The target was a DUF1425 domain-containing protein from Truepera sp.

Target sequence: MPLAISRTLAGLALLALSSCAFTYLPLIPEARTLPPSLDLRGSVGLIQDGDSLALHLTLREVPAADWLAVQWYDPNNRIVASESIWLDPSSAGATRVLFLPAEATWQPGLWRAVVSFQGQVVRQFSLAVEAG

Starting antibody Fv, numbered sequentially along each chain: VH: QVQLQQSDAELVKPGASVKISCKASGYTFTSYRMHWVKQKPEQGLEWIGYIVVGTGDTKYNEKFKGKATLTADKSSSTAYMQLNSLTSEDSAVYFCKMRPPFYWGQGTTLTVSS VL: DIVMTQSQKFMSTSLGNRVSVTCKASQNIGTGVAWFQQKPGQSPKTLIYSASFRLSGVPDRFTGSGSGTDFTLTINNVQSEDLAEYFCQQLRRLPYTFGGGTKLEIK

Predicted starting complex, target first:
Amino acid sequence: MPLAISRTLAGLALLALSSCAFTYLPLIPEARTLPPSLDLRGSVGLIQDGDSLALHLTLREVPAADWLAVQWYDPNNRIVASESIWLDPSSAGATRVLFLPAEATWQPGLWRAVVSFQGQVVRQFSLAVEAG
Amino acid sequence: QVQLQQSDAELVKPGASVKISCKASGYTFTSYRMHWVKQKPEQGLEWIGYIVVGTGDTKYNEKFKGKATLTADKSSSTAYMQLNSLTSEDSAVYFCKMRPPFYWGQGTTLTVSS
Amino acid sequence: DIVMTQSQKFMSTSLGNRVSVTCKASQNIGTGVAWFQQKPGQSPKTLIYSASFRLSGVPDRFTGSGSGTDFTLTINNVQSEDLAEYFCQQLRRLPYTFGGGTKLEIK
């Protein structure tokens, strides 16, 4: 069937959460109205934990049940890992901790964790990691 | 539920070698590092090293280089520590632990006695 | 190597009291400390990581604090099941060294 563009875009949007193409997905029109978003104010963010990183998120408000996605960027600005956790409004008040997976090549420099919810980047955390 | 199941206690003679196993379940084995720790009652806890189980890469405490060798078998989700040239100073309880600092195996008691 | 010193080898207290177990690093380690509980004949159990973050399932009467070189594990409202030995470990720099331990007794 030659009508693959819509299905491909929907499929690519989900696949892009696992790839470098995430930042090129078009924003959904309702983002212009700025619907209630996941509230991460007061989060500690990235902490160096030995030769690994821990991302500490404080969930102040969770507006709907959906997946929170985290993409890990290394100092060369490459996505080296992606993770998702399920949230719902009852998750509000909780702290969530995610660790950089061991398959990521550890190196000093600027690391980033990009947090998305409902297809929208909510927050970016960064840490300049020192050589041990 | 995450579980680290270690092999049974060992009684061995000086000069021998022993291989302690740590079988992991309840998580993706290759996603995390496996650490090993030695405990003697009067000397406390000592970090031996870790293995990146997906790649085989290792880091050792200098005190245990040449004494301990860390390996892993991805197909059985099992990490191993071999201890060589055993002496009475190697008598201890040995733990595997997943990811600093979260989960510990039940421990394997090693007794080196003539 | 970074030396982790727990100057109190033994502590004694009564049920319901508050106790503080201290740990000092020989150099600045930021918040790179974990705390463990070990009961006789058992493996250690992790309580706190990154100085202050309590693991799921650990009672909220356990709190961790400190940064740099001085770290504290505080146990509020001590319970009978808190009879154990408590260790710190630094996780900032290889090798990941442990404190000598503090044994808590309950009168």
């Amino acid at each position: 069937m030659p009508l693959a563009i819509s299905r491909t875009l929907a499929g690519l949007a989900l696949l892009a959460l696992s790839s470098c193409a995430f930042t090129y997905l078009p924003l959904i029109p309702e983002a212009r109205t700025l619907p209630p978003s996941l509230d991460l104010r007061g989060s500690v963010g990235l902490i160096q934990d030995g030769d690994s990183l821990a991302l500490h998120l404080t969930l102040r408000e969770v507006p709907a049940a959906d997946w929170l996605a985290v993409q890990w960027y290394d100092p060369n600005n490459r996505i080296v890992a992606s993770e998702s956790i399920w949230l719902d409004p009852s998750s509000a008040g909780a702290t969530r901790v995610l660790f950089l997976p061991a398959e990521a090549t550890w190196q000093p420099g600027l690391w980033r964790a990009v947090v998305s919810f409902q297809g929208q980047v909510v927050r970016q955390f960064s840490l300049a990691v020192e050589a041990g | 539920q995450v579980q680290l199941q270690q092999s049974d206690a060992e009684l061995v003679k000086p000069g021998a070698s022993v291989k302690i196993s740590c079988k992991a379940s309840g998580y993706t084995f290759t996603s995390y590092r496996m650490h090993w720790v030695k405990q003697k009652p009067e000397q406390g806890l000592e970090w031996i090293g870790y293995i990146v189980v997906g790649t085989g890469d290792t880091k050792y405490n200098e005190k245990f280089k040449g004494k301990a060798t860390l390996t892993a078998d991805k197909s059985s989700s099992t990490a191993y520590m071999q201890l060589n040239s055993l002496t009475s100073e190697d008598s201890a309880v040995y733990f595997c632990k997943m990811r600093p600092p979260f989960y510990w195996g039940q421990g394997t008691t090693l007794t080196v006695s003539s | 190597d970074i030396v982790m010193t727990q100057s109190q080898k033994f502590m004694s207290t009564s049920l319901g009291n508050r106790v503080s177990v201290t740990c000092k690093a020989s150099q600045n380690i930021g918040t790179g400390v974990a705390w463990f509980q070990q009961k006789p004949g058992q493996s250690p159990k992790t309580l706190i990581y990154s100085a202050s973050f309590r693991l799921s399932g650990v009672p909220d009467r356990f709190t961790g604090s400190g940064s740099g070189t001085d770290f504290t594990l505080t146990i509020n409202n001590v319970q009978s099941e808190d009879l154990a030995e408590y260790f710190c470990q630094q996780l900032r720099r290889l090798p990941y060294t442990f404190g000598g331990g503090t044994k808590l007794e309950i009168k």

All structures and binding outcomes here are predictions, untested by experiment.

## Step 1

Heavy-chain S31V + light-chain F53S + R92L was strongly disfavored by the calculation. In the starting parent, S31 had shared a backbone hydrogen bond with target A102, and F53 had rested against target V44, I47 and H56. R92 had hydrogen-bonded to target Q48 and paired with E130, which a leucine side chain cannot do. The variant could not be placed reliably, and no single mutation could be blamed.

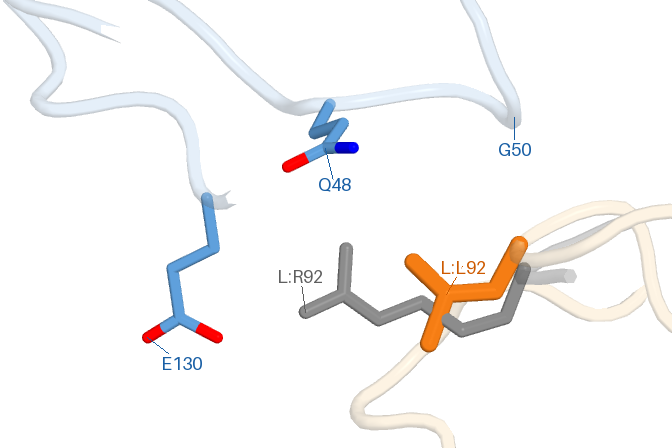
Light-chain R92L overlaid on the parent's pose, with the old side chain gray, the new one orange, and target Q48, G50 and E130 blue. Each close-up shows one of several predicted models, with close polar atoms joined by dashes; the description keeps to bonds found in a majority of the models.

## Step 2

Light-chain G32S raised predicted affinity and was carried forward. The CDR-L1 glycine had made no stable contact, whereas serine brushed target Q48 and G50. A small polar side chain may have suited this edge of the site, although heavy-chain S31 lost its backbone bond to target A102.

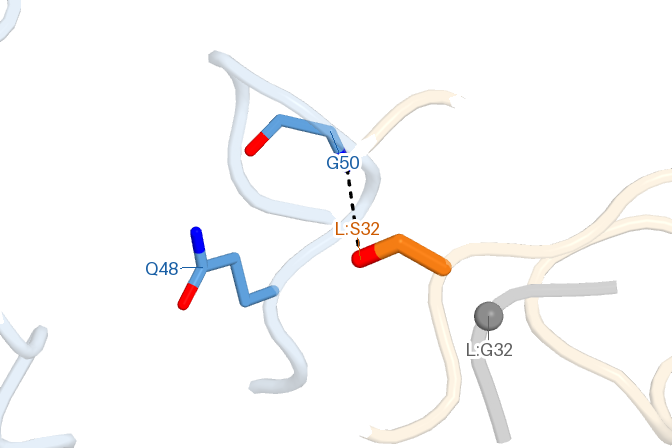
Light-chain G32S beside target Q48 and G50.

## Step 3

With heavy-chain F29L + R33K + light-chain F53M, the modelled interface improved, and this became the parent. In CDR-H1, L29 lost a marginal contact with target E83, while K33 hydrogen-bonded to the backbone of target D51, replacing arginine's salt bridge to D51 and contact with A102. In CDR-L2, the flexible M53 kept target I47 and H56 and also reached V44.

Elsewhere, heavy-chain T55 met target E103, and light-chain L91 gained packing and a backbone hydrogen bond with target G50. Light-chain S50 and R92 lost hydrogen bonds to target D49 and Q48, respectively. The gain could not be assigned to one mutation.

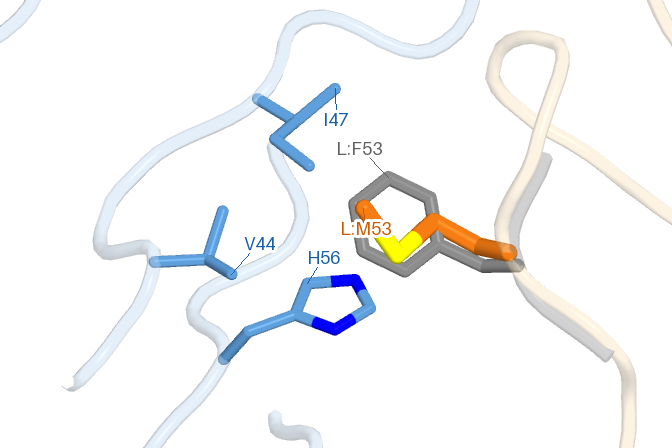
Light-chain F53M with target V44, I47 and H56.

## Step 4

Heavy-chain Y32F + F102L + light-chain R93F greatly underperformed the parent in silico. Y32 had grazed target A102, F102 had packed against target F99, and R93 had hydrogen-bonded to the backbone of target G132. No dependable pose emerged, so the loss of the F102 ring was only one possible cause.

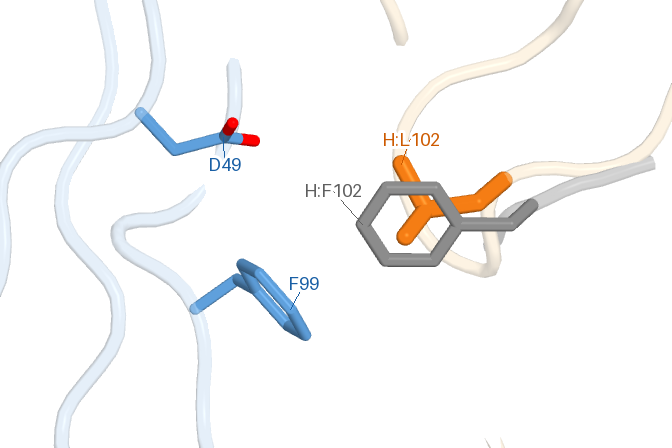
Heavy-chain F102L laid onto the parent's pose near target D49 and F99.

## Step 5

Predicted affinity was far lower with heavy-chain F102V alone. This CDR-H3 phenylalanine had lain against target F99, and the variant gave no credible complex. A short, branched valine probably could not replace the contact between two aromatic rings.

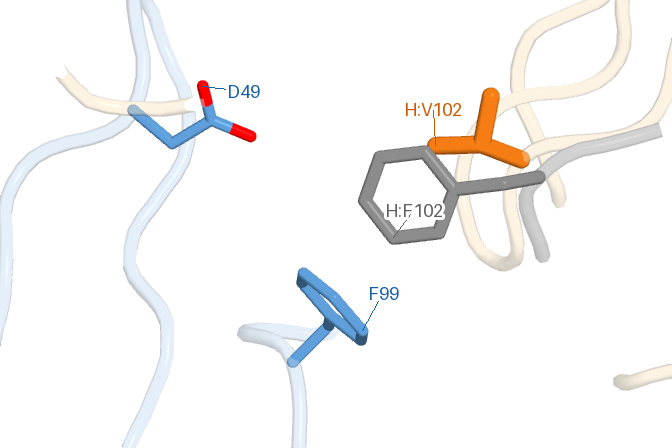
Heavy-chain F102V with target D49 and F99.

## Step 6

Heavy-chain T30G left predicted affinity essentially unchanged, and the parent was retained. Neither residue made lasting contact with the target from this CDR-H1 position, which likely explained the tolerance.

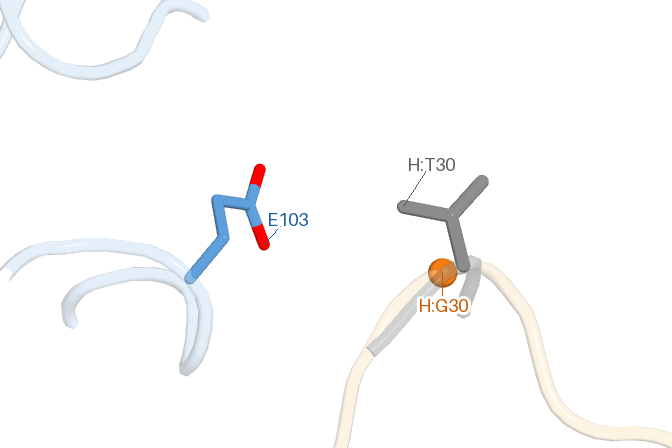
Heavy-chain T30G shown with target E103.

## Step 7

The modelled interface deteriorated sharply with heavy-chain S31N. Serine in CDR-H1 had sat against target E103, and with asparagine the binding orientation became uncertain. As both residues are polar, the added size was a plausible cause.

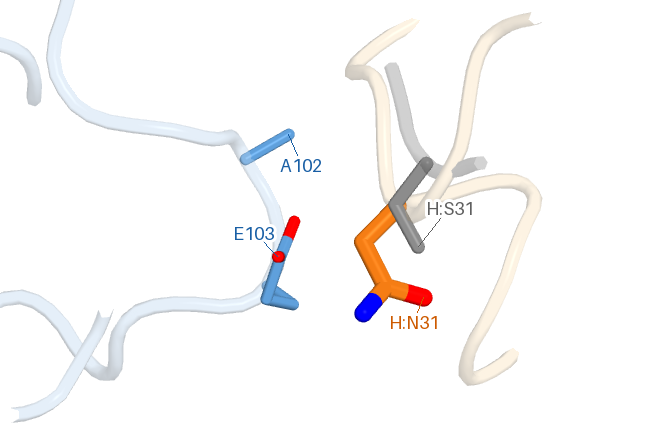
Heavy-chain S31N superimposed on the parent's pose by target A102 and E103.

## Step 8

Heavy-chain Y32N was disfavored by the calculation. Like tyrosine, asparagine only skimmed target A102. Neighboring heavy-chain S31 gained packing with target P101 and hydrogen bonds to A102 and E103, while light-chain L91 stopped packing against target G50. These mixed changes did not clearly explain the decline.

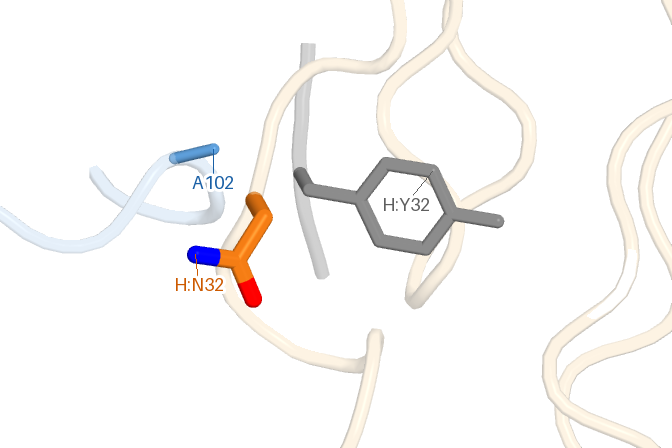
Heavy-chain Y32N next to target A102.

## Step 9

Heavy-chain S31Y gave much lower predicted affinity. Where serine had fitted against target E103, tyrosine yielded no trustworthy pose. Together with the asparagine result, this suggested little room for a larger side chain.

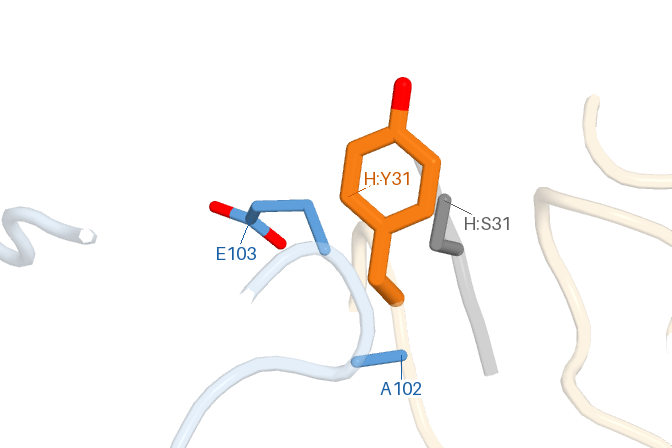
Heavy-chain S31Y with target A102 and E103.

## Step 10

Light-chain Y96Q underperformed in silico by a wide margin. The CDR-L3 tyrosine had packed against target G50 and hydrogen-bonded to the D51 backbone, and the variant had no well-defined placement. Glutamine can also form hydrogen bonds, but presumably lacked the reach and flat surface suited to this target loop.

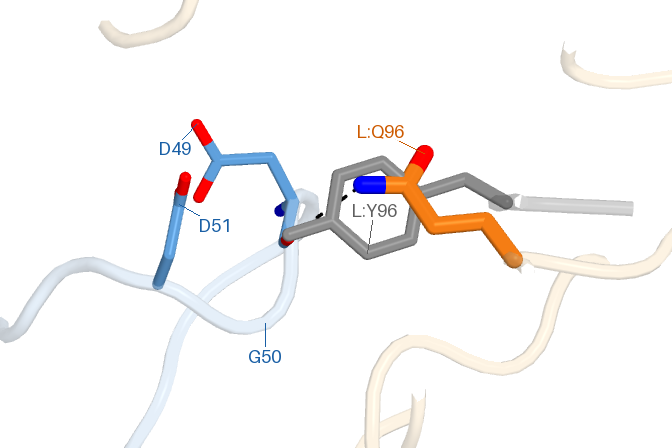
Light-chain Y96Q beside target D49, G50 and D51.

## Step 11

The calculation heavily disfavored heavy-chain S31V + V52Q + light-chain S50A. In the parent, S31 had contacted target E103, V52 in CDR-H2 had packed against target A102, and S50 had lightly touched target I47 and Q48. The new contacts could not be modelled reliably. Crowding at heavy-chain position 31 would fit the earlier steps, but was not isolated here.

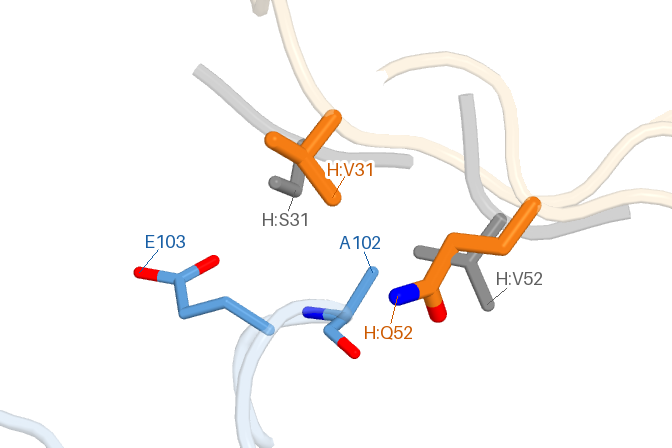
Heavy-chain S31V + V52Q with target A102 and E103.

## Step 12

Light-chain L94S gave much higher predicted affinity and joined the parent. Neither residue at this CDR-L3 position held a contact with the target, so the effect appeared indirect, perhaps through a shift in how the loops sat.

Heavy-chain K59 gained a salt bridge to target D51, and light-chain S32 gained a hydrogen bond to the backbone of target Q48. Light-chain Y49 exchanged its contacts with target H56 for packing against V97, and light-chain R93 lost its bond to target G132.

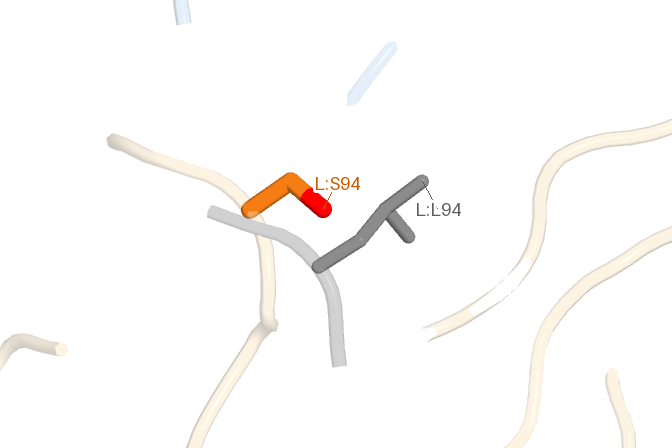
Light-chain L94S, with no target residue near enough to draw.

## Step 13

Heavy-chain K59T + R99K + light-chain Y49L performed on a par with the parent in silico and was not kept. T59 lost the salt bridge to target D51, leaving a faint contact. K99 preserved the salt bridge to target D49 without arginine's packing, and L49, in the framework, held target F99 but not V97.

Heavy-chain K33 and light-chain M53 picked up target A102 and V97, respectively, while heavy-chain S31 and T55 left target E103. Gains and losses may have balanced.

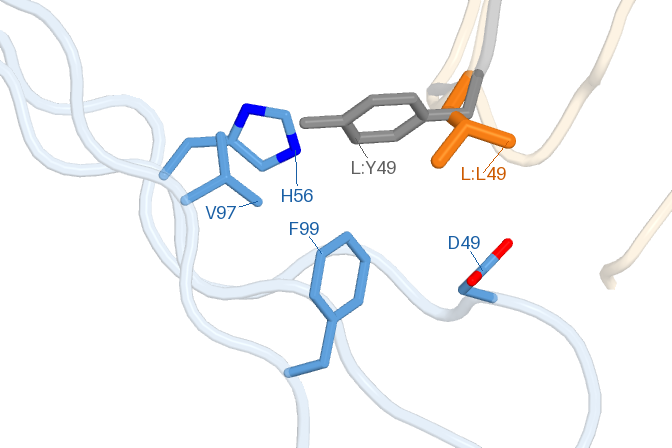
Light-chain Y49L among target D49, H56, V97 and F99.

## Step 14

With heavy-chain R99Y + light-chain Y49R + Y96H, the modelled interface deteriorated severely. R99 had paired with target D49, Y49 had covered target V97 and F99, and Y96 had packed against target G50 and D51, hydrogen-bonding to the latter. No convincing complex formed in the model. Removing a charge partner, adding charge by a hydrophobic patch and shortening the tyrosine's reach could each have contributed.

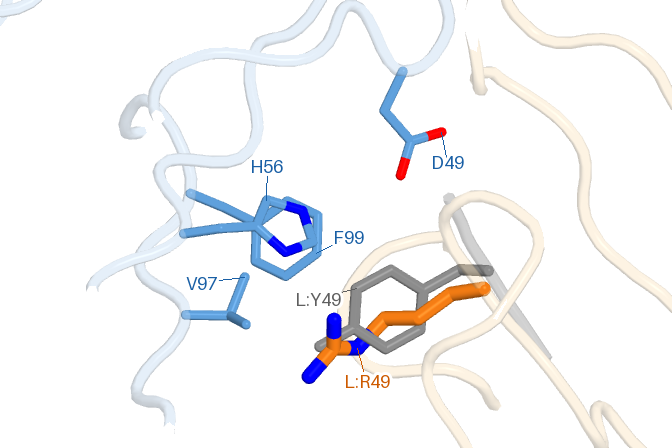
Light-chain Y49R overlaid on the parent's pose with target D49, H56, V97 and F99.

## Step 15

Predicted affinity was lower for heavy-chain Y32K + F102Y + light-chain S50L. K32 still only grazed target A102, while Y102 kept target F99 and added a hydrogen bond to D49. L50 kept target I47 and reached D49 and A54, but gave up serine's hydrogen bond to H56.

Heavy-chain R99 and light-chain M53 and R92 also gained contacts, whereas heavy-chain S31 lost target E103. The lost interactions may have outweighed the new ones, but the contacts did not settle the cause.

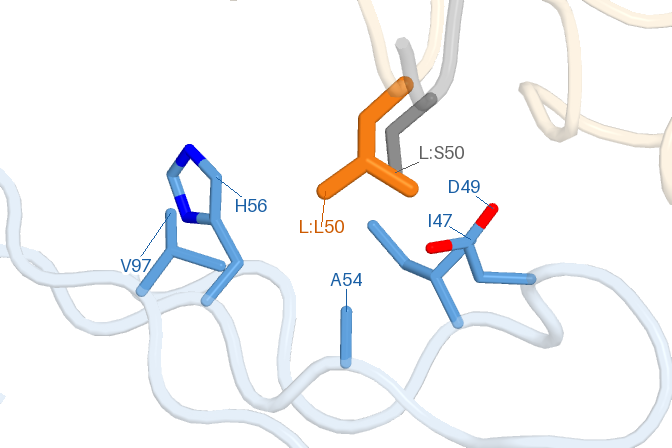
Light-chain S50L with target I47, D49, A54, H56 and V97.

## Step 16

On its own, light-chain Y49R was strongly disfavored by the calculation. Tyrosine had lain across target V97 and F99, and arginine left the pose unresolved. Since leucine had been tolerated within step 13, the likely problem was a charge against this hydrophobic surface.

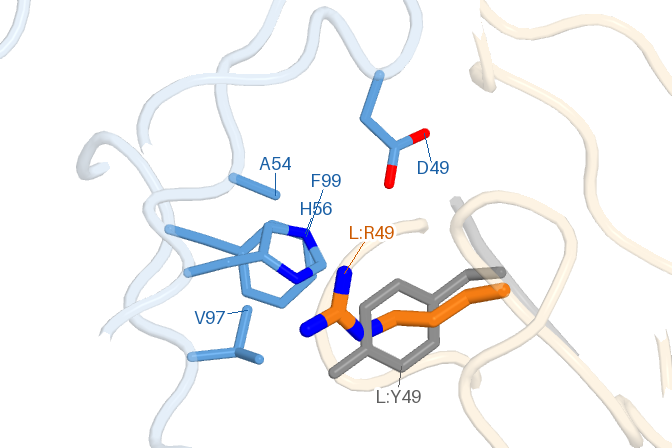
Light-chain Y49R placed on the parent's pose near target D49, H56, V97 and F99.

## The resulting design

The best design carried heavy-chain F29L + R33K and light-chain G32S + F53M + L94S, and its predicted affinity was far higher than that of the start.

Final sequence: VH: QVQLQQSDAELVKPGASVKISCKASGYTLTSYKMHWVKQKPEQGLEWIGYIVVGTGDTKYNEKFKGKATLTADKSSSTAYMQLNSLTSEDSAVYFCKMRPPFYWGQGTTLTVSS VL: DIVMTQSQKFMSTSLGNRVSVTCKASQNIGTSVAWFQQKPGQSPKTLIYSASMRLSGVPDRFTGSGSGTDFTLTINNVQSEDLAEYFCQQLRRSPYTFGGGTKLEIK

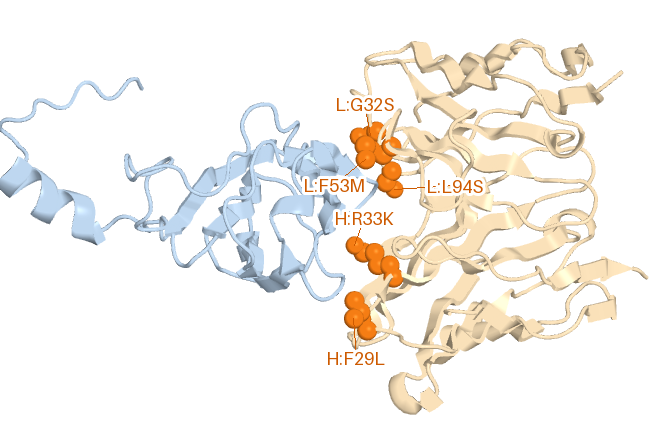
The whole final complex, with the target pale blue, the binder pale orange and the side chains that differ from the start as orange spheres.

## What the predictions favored

At the target's acidic D49, G50 and D51 turn, the predictions favored positive charges and hydrogen-bond donors. Heavy-chain R99 paired with D49, and heavy-chain K33, Y50 and K59 engaged D51. Light-chain L91 and Y96 packed against the turn and hydrogen-bonded to it. Heavy-chain R99K and K59T were tolerated within one combination, so not every salt bridge appeared essential.

Target V97 and F99 favored hydrophobic cover: an aromatic ring at heavy-chain 102, supported by heavy-chain P100, and tyrosine or possibly leucine at light-chain 49. Light-chain S50 and M53 met nearby target H56.

Serine was preferred at heavy-chain 31 by target E103, at light-chain 32 by target Q48, and at light-chain 94 outside the contact surface. The calculations argued against enlarging heavy-chain S31, putting a positive charge at light-chain 49, or exchanging the rings of heavy-chain Y32, heavy-chain F102 or light-chain Y96 for smaller, nonaromatic side chains.